# Antibody Fv changes against the POU-specific domain of bovine POU domain, class 5, transcription factor 1

Target sequence: DIKALQKDLEQFAKLLKQKRITLGYTQADVGLTLGVLFGKVFSQTTICRFEALQLSFKNMCKLRPLLQKWVEEAD

Starting Fv, numbered sequentially along its heavy (H:) and light (L:) chains: VH: QVQLVQSGAEVKKPGASVKVSCKASGYTFNSPLLNWMRQAPGQGLEWMGWILIRPGLATYADKFQGRVTFTLDTSISTAYMELSRLRSDDTAVYYCARPISDDEKPIFDYWGQGTLVTVSS VL: DVVMTQSPLSLPVTLGQPASISCRSSQSLLDIDGESLLHWYLQKPGQSPQLLIYLASNRASGVPDRFSGSGSGTDFTLKISRVEAEDVGVYYCMQFLEGPLTFGQGTKLEIK

Predicted starting complex, target first:
Amino acid sequence: DIKALQKDLEQFAKLLKQKRITLGYTQADVGLTLGVLFGKVFSQTTICRFEALQLSFKNMCKLRPLLQKWVEEAD
Amino acid sequence: QVQLVQSGAEVKKPGASVKVSCKASGYTFNSPLLNWMRQAPGQGLEWMGWILIRPGLATYADKFQGRVTFTLDTSISTAYMELSRLRSDDTAVYYCARPISDDEKPIFDYWGQGTLVTVSS
Amino acid sequence: DVVMTQSPLSLPVTLGQPASISCRSSQSLLDIDGESLLHWYLQKPGQSPQLLIYLASNRASGVPDRFSGSGSGTDFTLKISRVEAEDVGVYYCMQFLEGPLTFGQGTKLEIK
Repeated sequence: DIKALQKDLEQFAKLLKQKRITLGYTQADVGLTLGVLFGKVFSQTTICRFEALQLSFKNMCKLRPLLQKWVEEAD
Repeated sequence: QVQLVQSGAEVKKPGASVKVSCKASGYTFNSPLLNWMRQAPGQGLEWMGWILIRPGLATYADKFQGRVTFTLDTSISTAYMELSRLRSDDTAVYYCARPISDDEKPIFDYWGQGTLVTVSS
Repeated sequence: DVVMTQSPLSLPVTLGQPASISCRSSQSLLDIDGESLLHWYLQKPGQSPQLLIYLASNRASGVPDRFSGSGSGTDFTLKISRVEAEDVGVYYCMQFLEGPLTFGQGTKLEIK
């Protein structure tokens, strides 16, 4: 169960990074976009650490649905 | 070189609307975000809201909700801010601004030159 | 709304002397990863604002090293080690942790 969540986070971080780079967005751009979508900005460092799987597991799971929304809106 | 060039000064009567343009040059208009701010004469800066260039989604400060609309014409790299039902206290310089960042952190913002809107009877 | 309070609002300074501007927020500006989401701007007479310091302590490109920013969370300081004539203008802090984005009232720096 936890291993399934960890695998999902790995796959999603790859998807996020590829989508962001393809669209020409910086990590800071993504963090600011979350401010527009959810009212709270996330720093470039936070997005960088998410993509590198370097946030705590709790914080990875917290941001996962927010970044999912970003990926969906970028389509 | 990145530039944001705004439309010229306007004089309006109370109750009218104004539409300020902000044209980007020196980069593609795919950057995600544009802010709108204003500054009344002798006063501080006030945020009006922002728009995501893709997909054209705007968020407005509560003070302006219902009177302001942000729009885009991506074919000419131009954003617009329209403010309706103008009052004398809407007299201000209006700015568009965008964050610019490199791979790791924002380094600077580009601000347009400002557009003076004067509302007087 | 996050309220940003600057002091002093008027700052006359002798050329070559240091200057210090304080900015305080009504709530913490720390994001989930401990970064303070606060910028400092300078608006020179007749010009658009220009970014001086981003994320509380980082100098923007082209900003002289006599400018420095410090602080975290709720209390922030901009320092100019030796004021020059070109530093005249109004200094603003701005929070961007959450909307609506809000500015301090401004600090007008003048040469006395």

All structures and binding effects are computed predictions, with no experimental measurement behind them.

## D to E at position L:33, L to F at position L:97

L:D33 contacts target T46 and forms a salt bridge with R49, while L:L97 lies against target K40 and shares a backbone hydrogen bond with V41. Together, the changes are predicted to be advantageous, and this candidate becomes the parent sequence. Both positions keep their contacts, and L:E33 also reaches target T45 and L55. Glutamate's extra length may help, although neither change is tested alone.

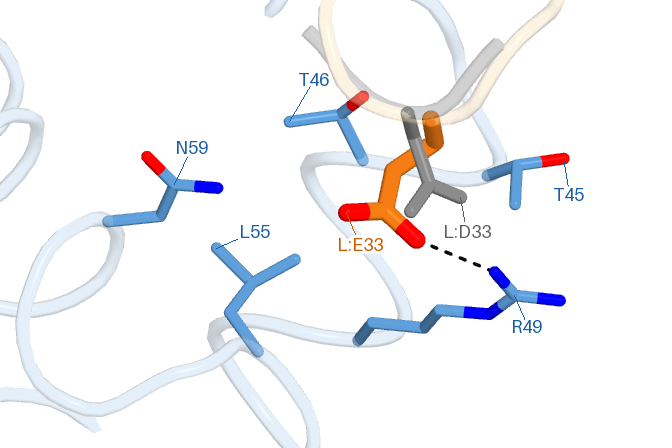
D to E at position L:33 (old side chain gray, new orange), with target T45, T46, R49, L55 and N59 in blue. Dashes in these pictures mark polar contacts in a single prediction; the description keeps to bonds found in a majority of the models.

## K to A at position H:105

H:K105 has no lasting target contact. Shortening it is predicted to be tolerated, without gain, so the parent sequence stands. Alanine is equally unengaged, suggesting that this side chain contributes little.

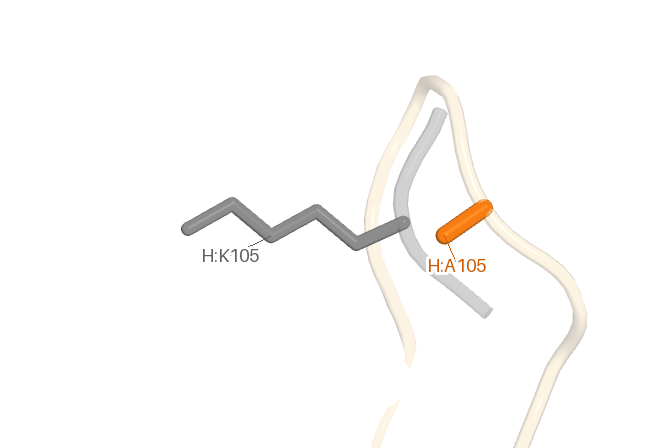
K to A at position H:105, with no target residue near enough to draw.

## R to K at position H:54, E to K at position L:35, G to V at position L:99

H:R54 grazes target L23, Y25 and the C-terminus, L:E35 contacts target S43, and L:G99 shares a backbone hydrogen bond with target G39. The combination is predicted to be damaging and is dropped. H:K54 forms a backbone hydrogen bond to target Y25, L:V99 adds packing against G39, and L:K35 contacts S43 and T45. Nearby, L:E33 loses packing with target T45 and R49, possibly because a new positive charge suits the surroundings of R49 poorly.

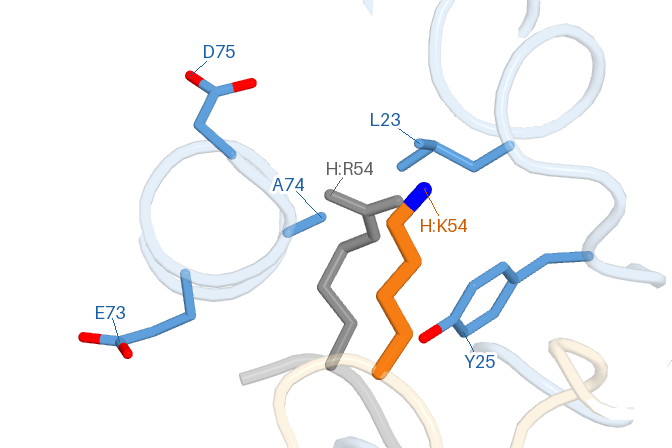
R to K at position H:54, beside target L23, Y25 and E73 to D75.

## I to V at position H:53, R to K at position H:54

H:I53 makes no stable target contact, and H:R54 only marginal ones. These conservative changes are predicted to be tolerated but are not adopted. Valine remains unengaged and lysine skims target L23, Y25 and A74, consistent with peripheral roles.

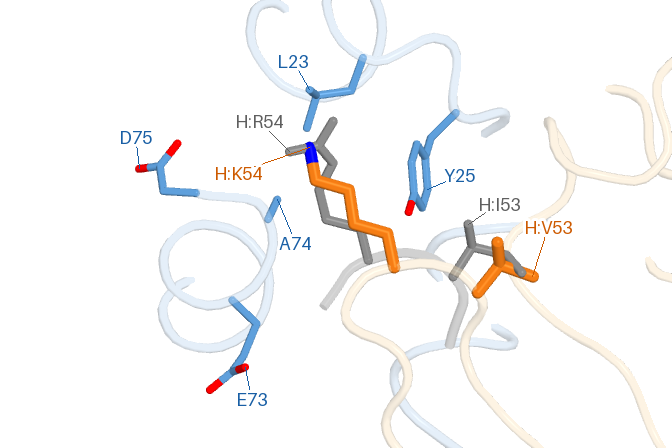
I to V at position H:53 and R to K at position H:54, near target L23, Y25 and A74.

## P to T at position H:55, D to G at position H:103

H:P55 brushes target E73, and H:D103 forms a salt bridge with target R20. The predicted effect is neutral, leaving the parent sequence unchanged. Threonine still only brushes E73, while H:G103 makes a backbone hydrogen bond to target Q44 that may offset the lost bridge.

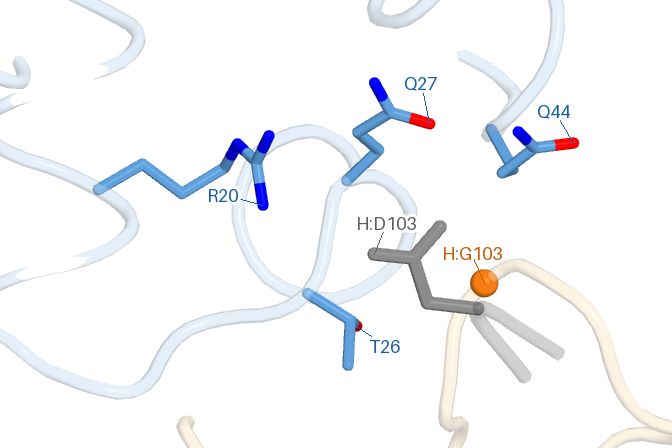
D to G at position H:103, with target R20, T26, Q27 and Q44.

## F to Y at position L:97

L:F97 rests against target K40 and bonds to the V41 backbone. Adding a hydroxyl is predicted to be damaging, though with some doubt, and phenylalanine stays. Tyrosine keeps both interactions and adds a hydrogen bond to K40, so the contacts do not explain the result.

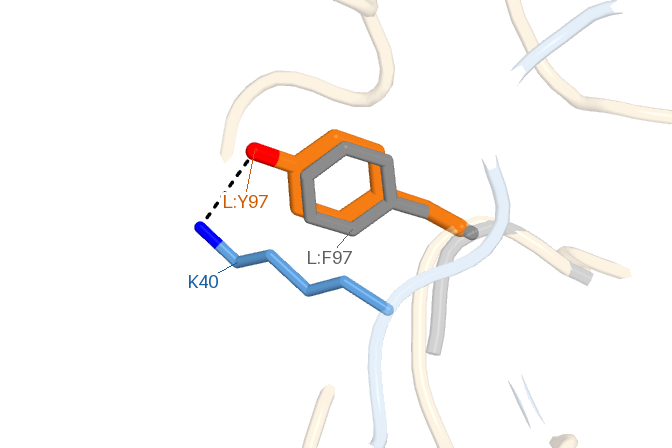
F to Y at position L:97, beside target K40.

## L to I at position H:52, L to M at position L:37

H:L52 covers target T33, V36 and L37, while L:L37 meets target V41 and S43. Replacing both leucines is predicted to be damaging, so they remain. The new residues keep the same partners, but L:D31 loses hydrogen bonds to target T46 and the S43 backbone. Methionine may disturb this neighboring network, although its effect is not isolated.

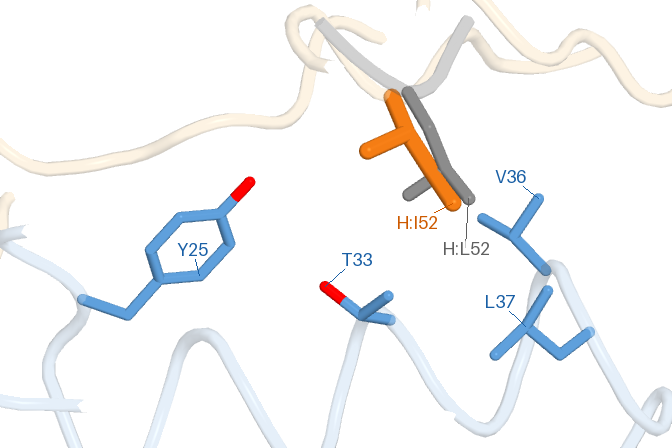
L to I at position H:52, with target Y25, T33, V36 and L37.

## N to Y at position H:30, D to S at position H:103

H:N30 lightly touches target G24 and Y25, and H:D103 pairs with target R20. This candidate is predicted to be tolerated, without displacing the parent sequence. H:Y30 only grazes target Y25 and H:S103 has no regular partner, suggesting that the salt bridge is dispensable.

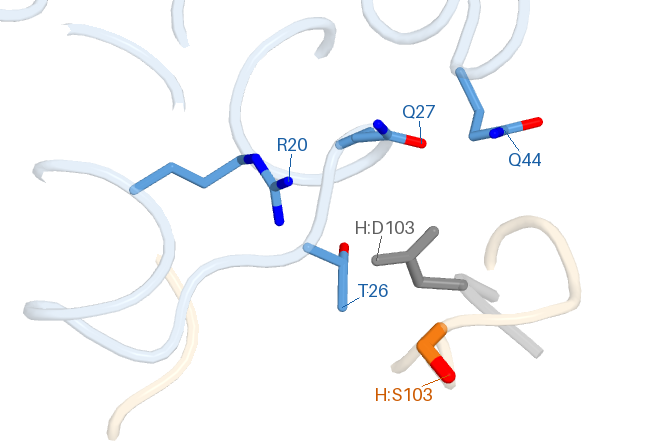
D to S at position H:103, near target R20, T26, Q27 and Q44.

## I to L at position L:32

L:I32 sits against target T46 and N59. Leucine is predicted to be slightly damaging and is not kept. It retains N59 but trades T46 for F42 and L63, while L:E33 loses target T45. Isoleucine's branching near the backbone may fit this loop better.

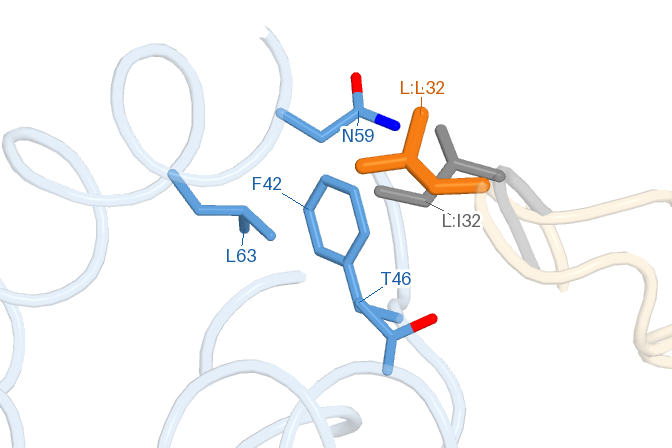
I to L at position L:32, among target F42, T46, N59 and L63.

## D to Y at position H:102, F to I at position L:97

H:D102 scarcely reaches target A28 and Q44, whereas L:F97 engages target K40 and V41. Predicted to be damaging, the pair is discarded. H:Y102 contacts target A28 and L32 and hydrogen-bonds to D29, but L:I97 loses the V41 backbone bond. The pose shifts, and H:P32 leaves target Y25 and D29. These losses plausibly outweigh the new packing.

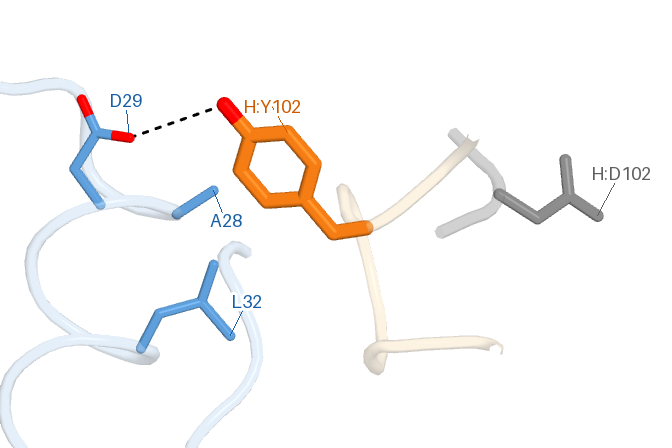
D to Y at position H:102, with the old binder overlaid on the new pose near target A28, D29 and L32.

## D to G at position H:103

H:D103, the salt-bridge partner of target R20, now changes alone. Glycine is predicted to be slightly advantageous and enters the parent sequence. It makes no persistent contact that would explain the gain; greater loop flexibility is one possibility.

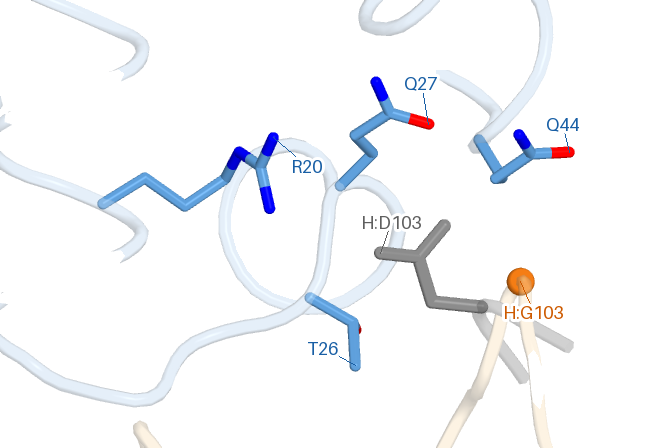
D to G at position H:103, beside target R20, T26, Q27 and Q44.

## R to W at position H:54, D to N at position H:102

In the updated parent sequence, H:R54 contacts target L23 and A74, and H:D102 has no stable partner. The changes are predicted to be damaging and are set aside. H:W54 lies along target E73 to D75, while H:N102 contacts target A28, L32 and S43 and bonds to the F42 and Q44 backbones. However, H:P99 loses target L32, so the added contacts may come at the expense of more useful hydrophobic packing.

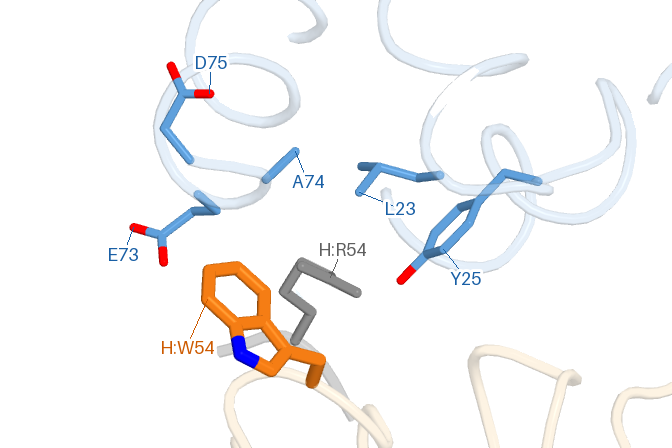
R to W at position H:54, with target L23, Y25 and E73 to D75.

## R to I at position H:54, L to Y at position L:37, G to Y at position L:99

H:R54 meets target L23 and A74, L:L37 contacts V41, and L:G99 bonds to the G39 backbone. This set is predicted to be severely damaging, and the parent sequence stands. No reliable binding arrangement emerges. The bulky tyrosines may crowd the target loop around G39 and V41, but no single change can be blamed.

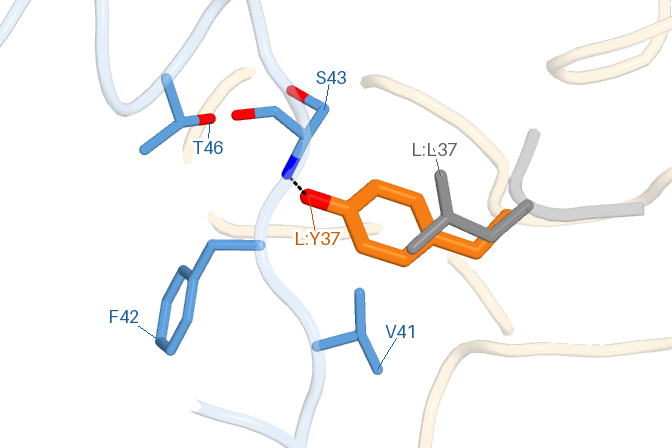
L to Y at position L:37, with target V41, F42, S43 and T46.

## R to K at position H:54, I to L at position H:107, G to V at position L:99

H:R54 touches target L23 and A74, H:I107 lacks a lasting partner, and L:G99 bonds to target G39. The candidate is predicted to be slightly advantageous and becomes the parent sequence. H:K54 only skims target Y25, H:L107 stays unengaged, and L:V99 keeps the backbone bond while packing against G39. That packing may help, as may a new hydrogen bond from L:E35 to target T45. The same lysine and valine appeared earlier with L:K35, which points to the charge reversal as that candidate's likely liability.

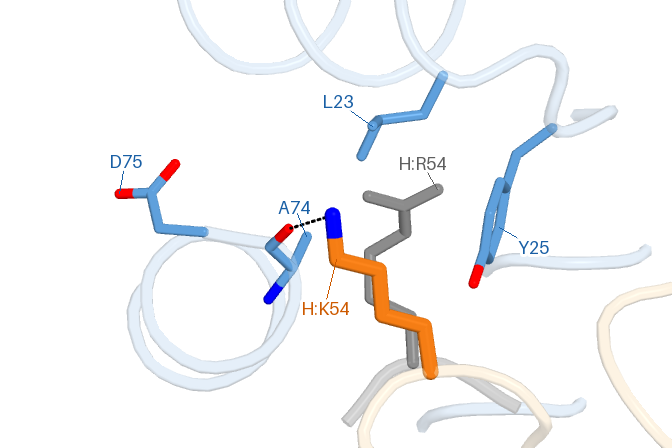
R to K at position H:54, near target L23, Y25, A74 and D75.

## P to A at position H:32

H:P32 rests against target Y25 and D29. Alanine is predicted to be damaging, so proline stays. H:A32 keeps D29 but loses Y25, suggesting that proline's ring supplies useful packing against the aromatic side chain and perhaps stiffens the loop.

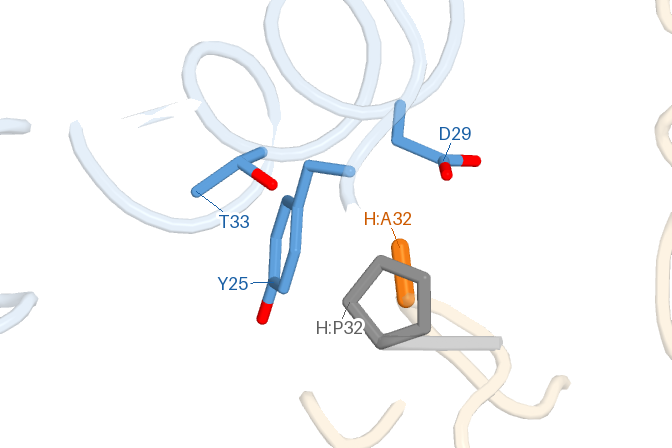
P to A at position H:32, beside target Y25, D29 and T33.

## Final sequence and target preferences

The best candidate carries H:K54, H:G103, H:L107, L:E33, L:F97 and L:V99. Together, these changes are predicted to be strongly advantageous over the start, with moderate confidence in the modelled interface.

Final Fv: VH: QVQLVQSGAEVKKPGASVKVSCKASGYTFNSPLLNWMRQAPGQGLEWMGWILIKPGLATYADKFQGRVTFTLDTSISTAYMELSRLRSDDTAVYYCARPISDGEKPLFDYWGQGTLVTVSS VL: DVVMTQSPLSLPVTLGQPASISCRSSQSLLDIEGESLLHWYLQKPGQSPQLLIYLASNRASGVPDRFSGSGSGTDFTLKISRVEAEDVGVYYCMQFFEVPLTFGQGTKLEIK

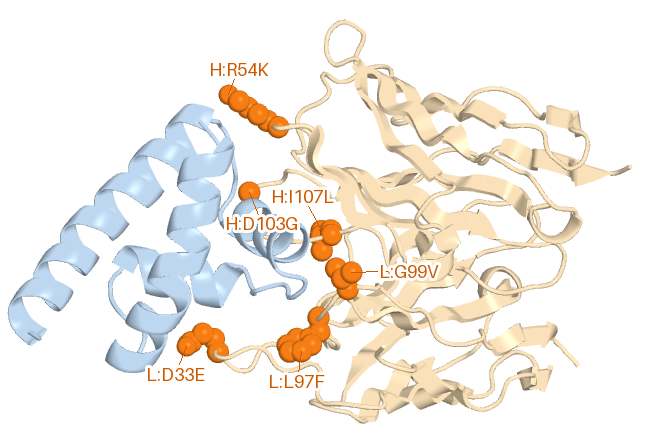
The final complex, with the target pale blue, the binder pale orange and changed side chains as orange spheres.

The predictions favor hydrophobic side chains at H:L33, H:W50, H:L52, H:L57, H:P99 and L:F96 over the target helix around L32 and V36, with proline at H:32 against Y25. Along the target loop from G39 to S43, they favor leucine at L:37, phenylalanine at L:97 and valine or glycine at L:99, with the backbone hydrogen bonds preserved. Around target T45, T46 and R49, they favor acidic L:D31, L:E33 and L:E35 alongside branched L:I32.

Changes to avoid include alanine at H:32, probably tyrosine at L:97 and, more mildly, leucine at L:32. Positive charge at L:35 and bulky aromatics at L:37, L:99, H:54 or H:102 also look unfavorable, although they appear only in combinations. Overall, the predictions favor preserving established contacts over adding new ones at their expense.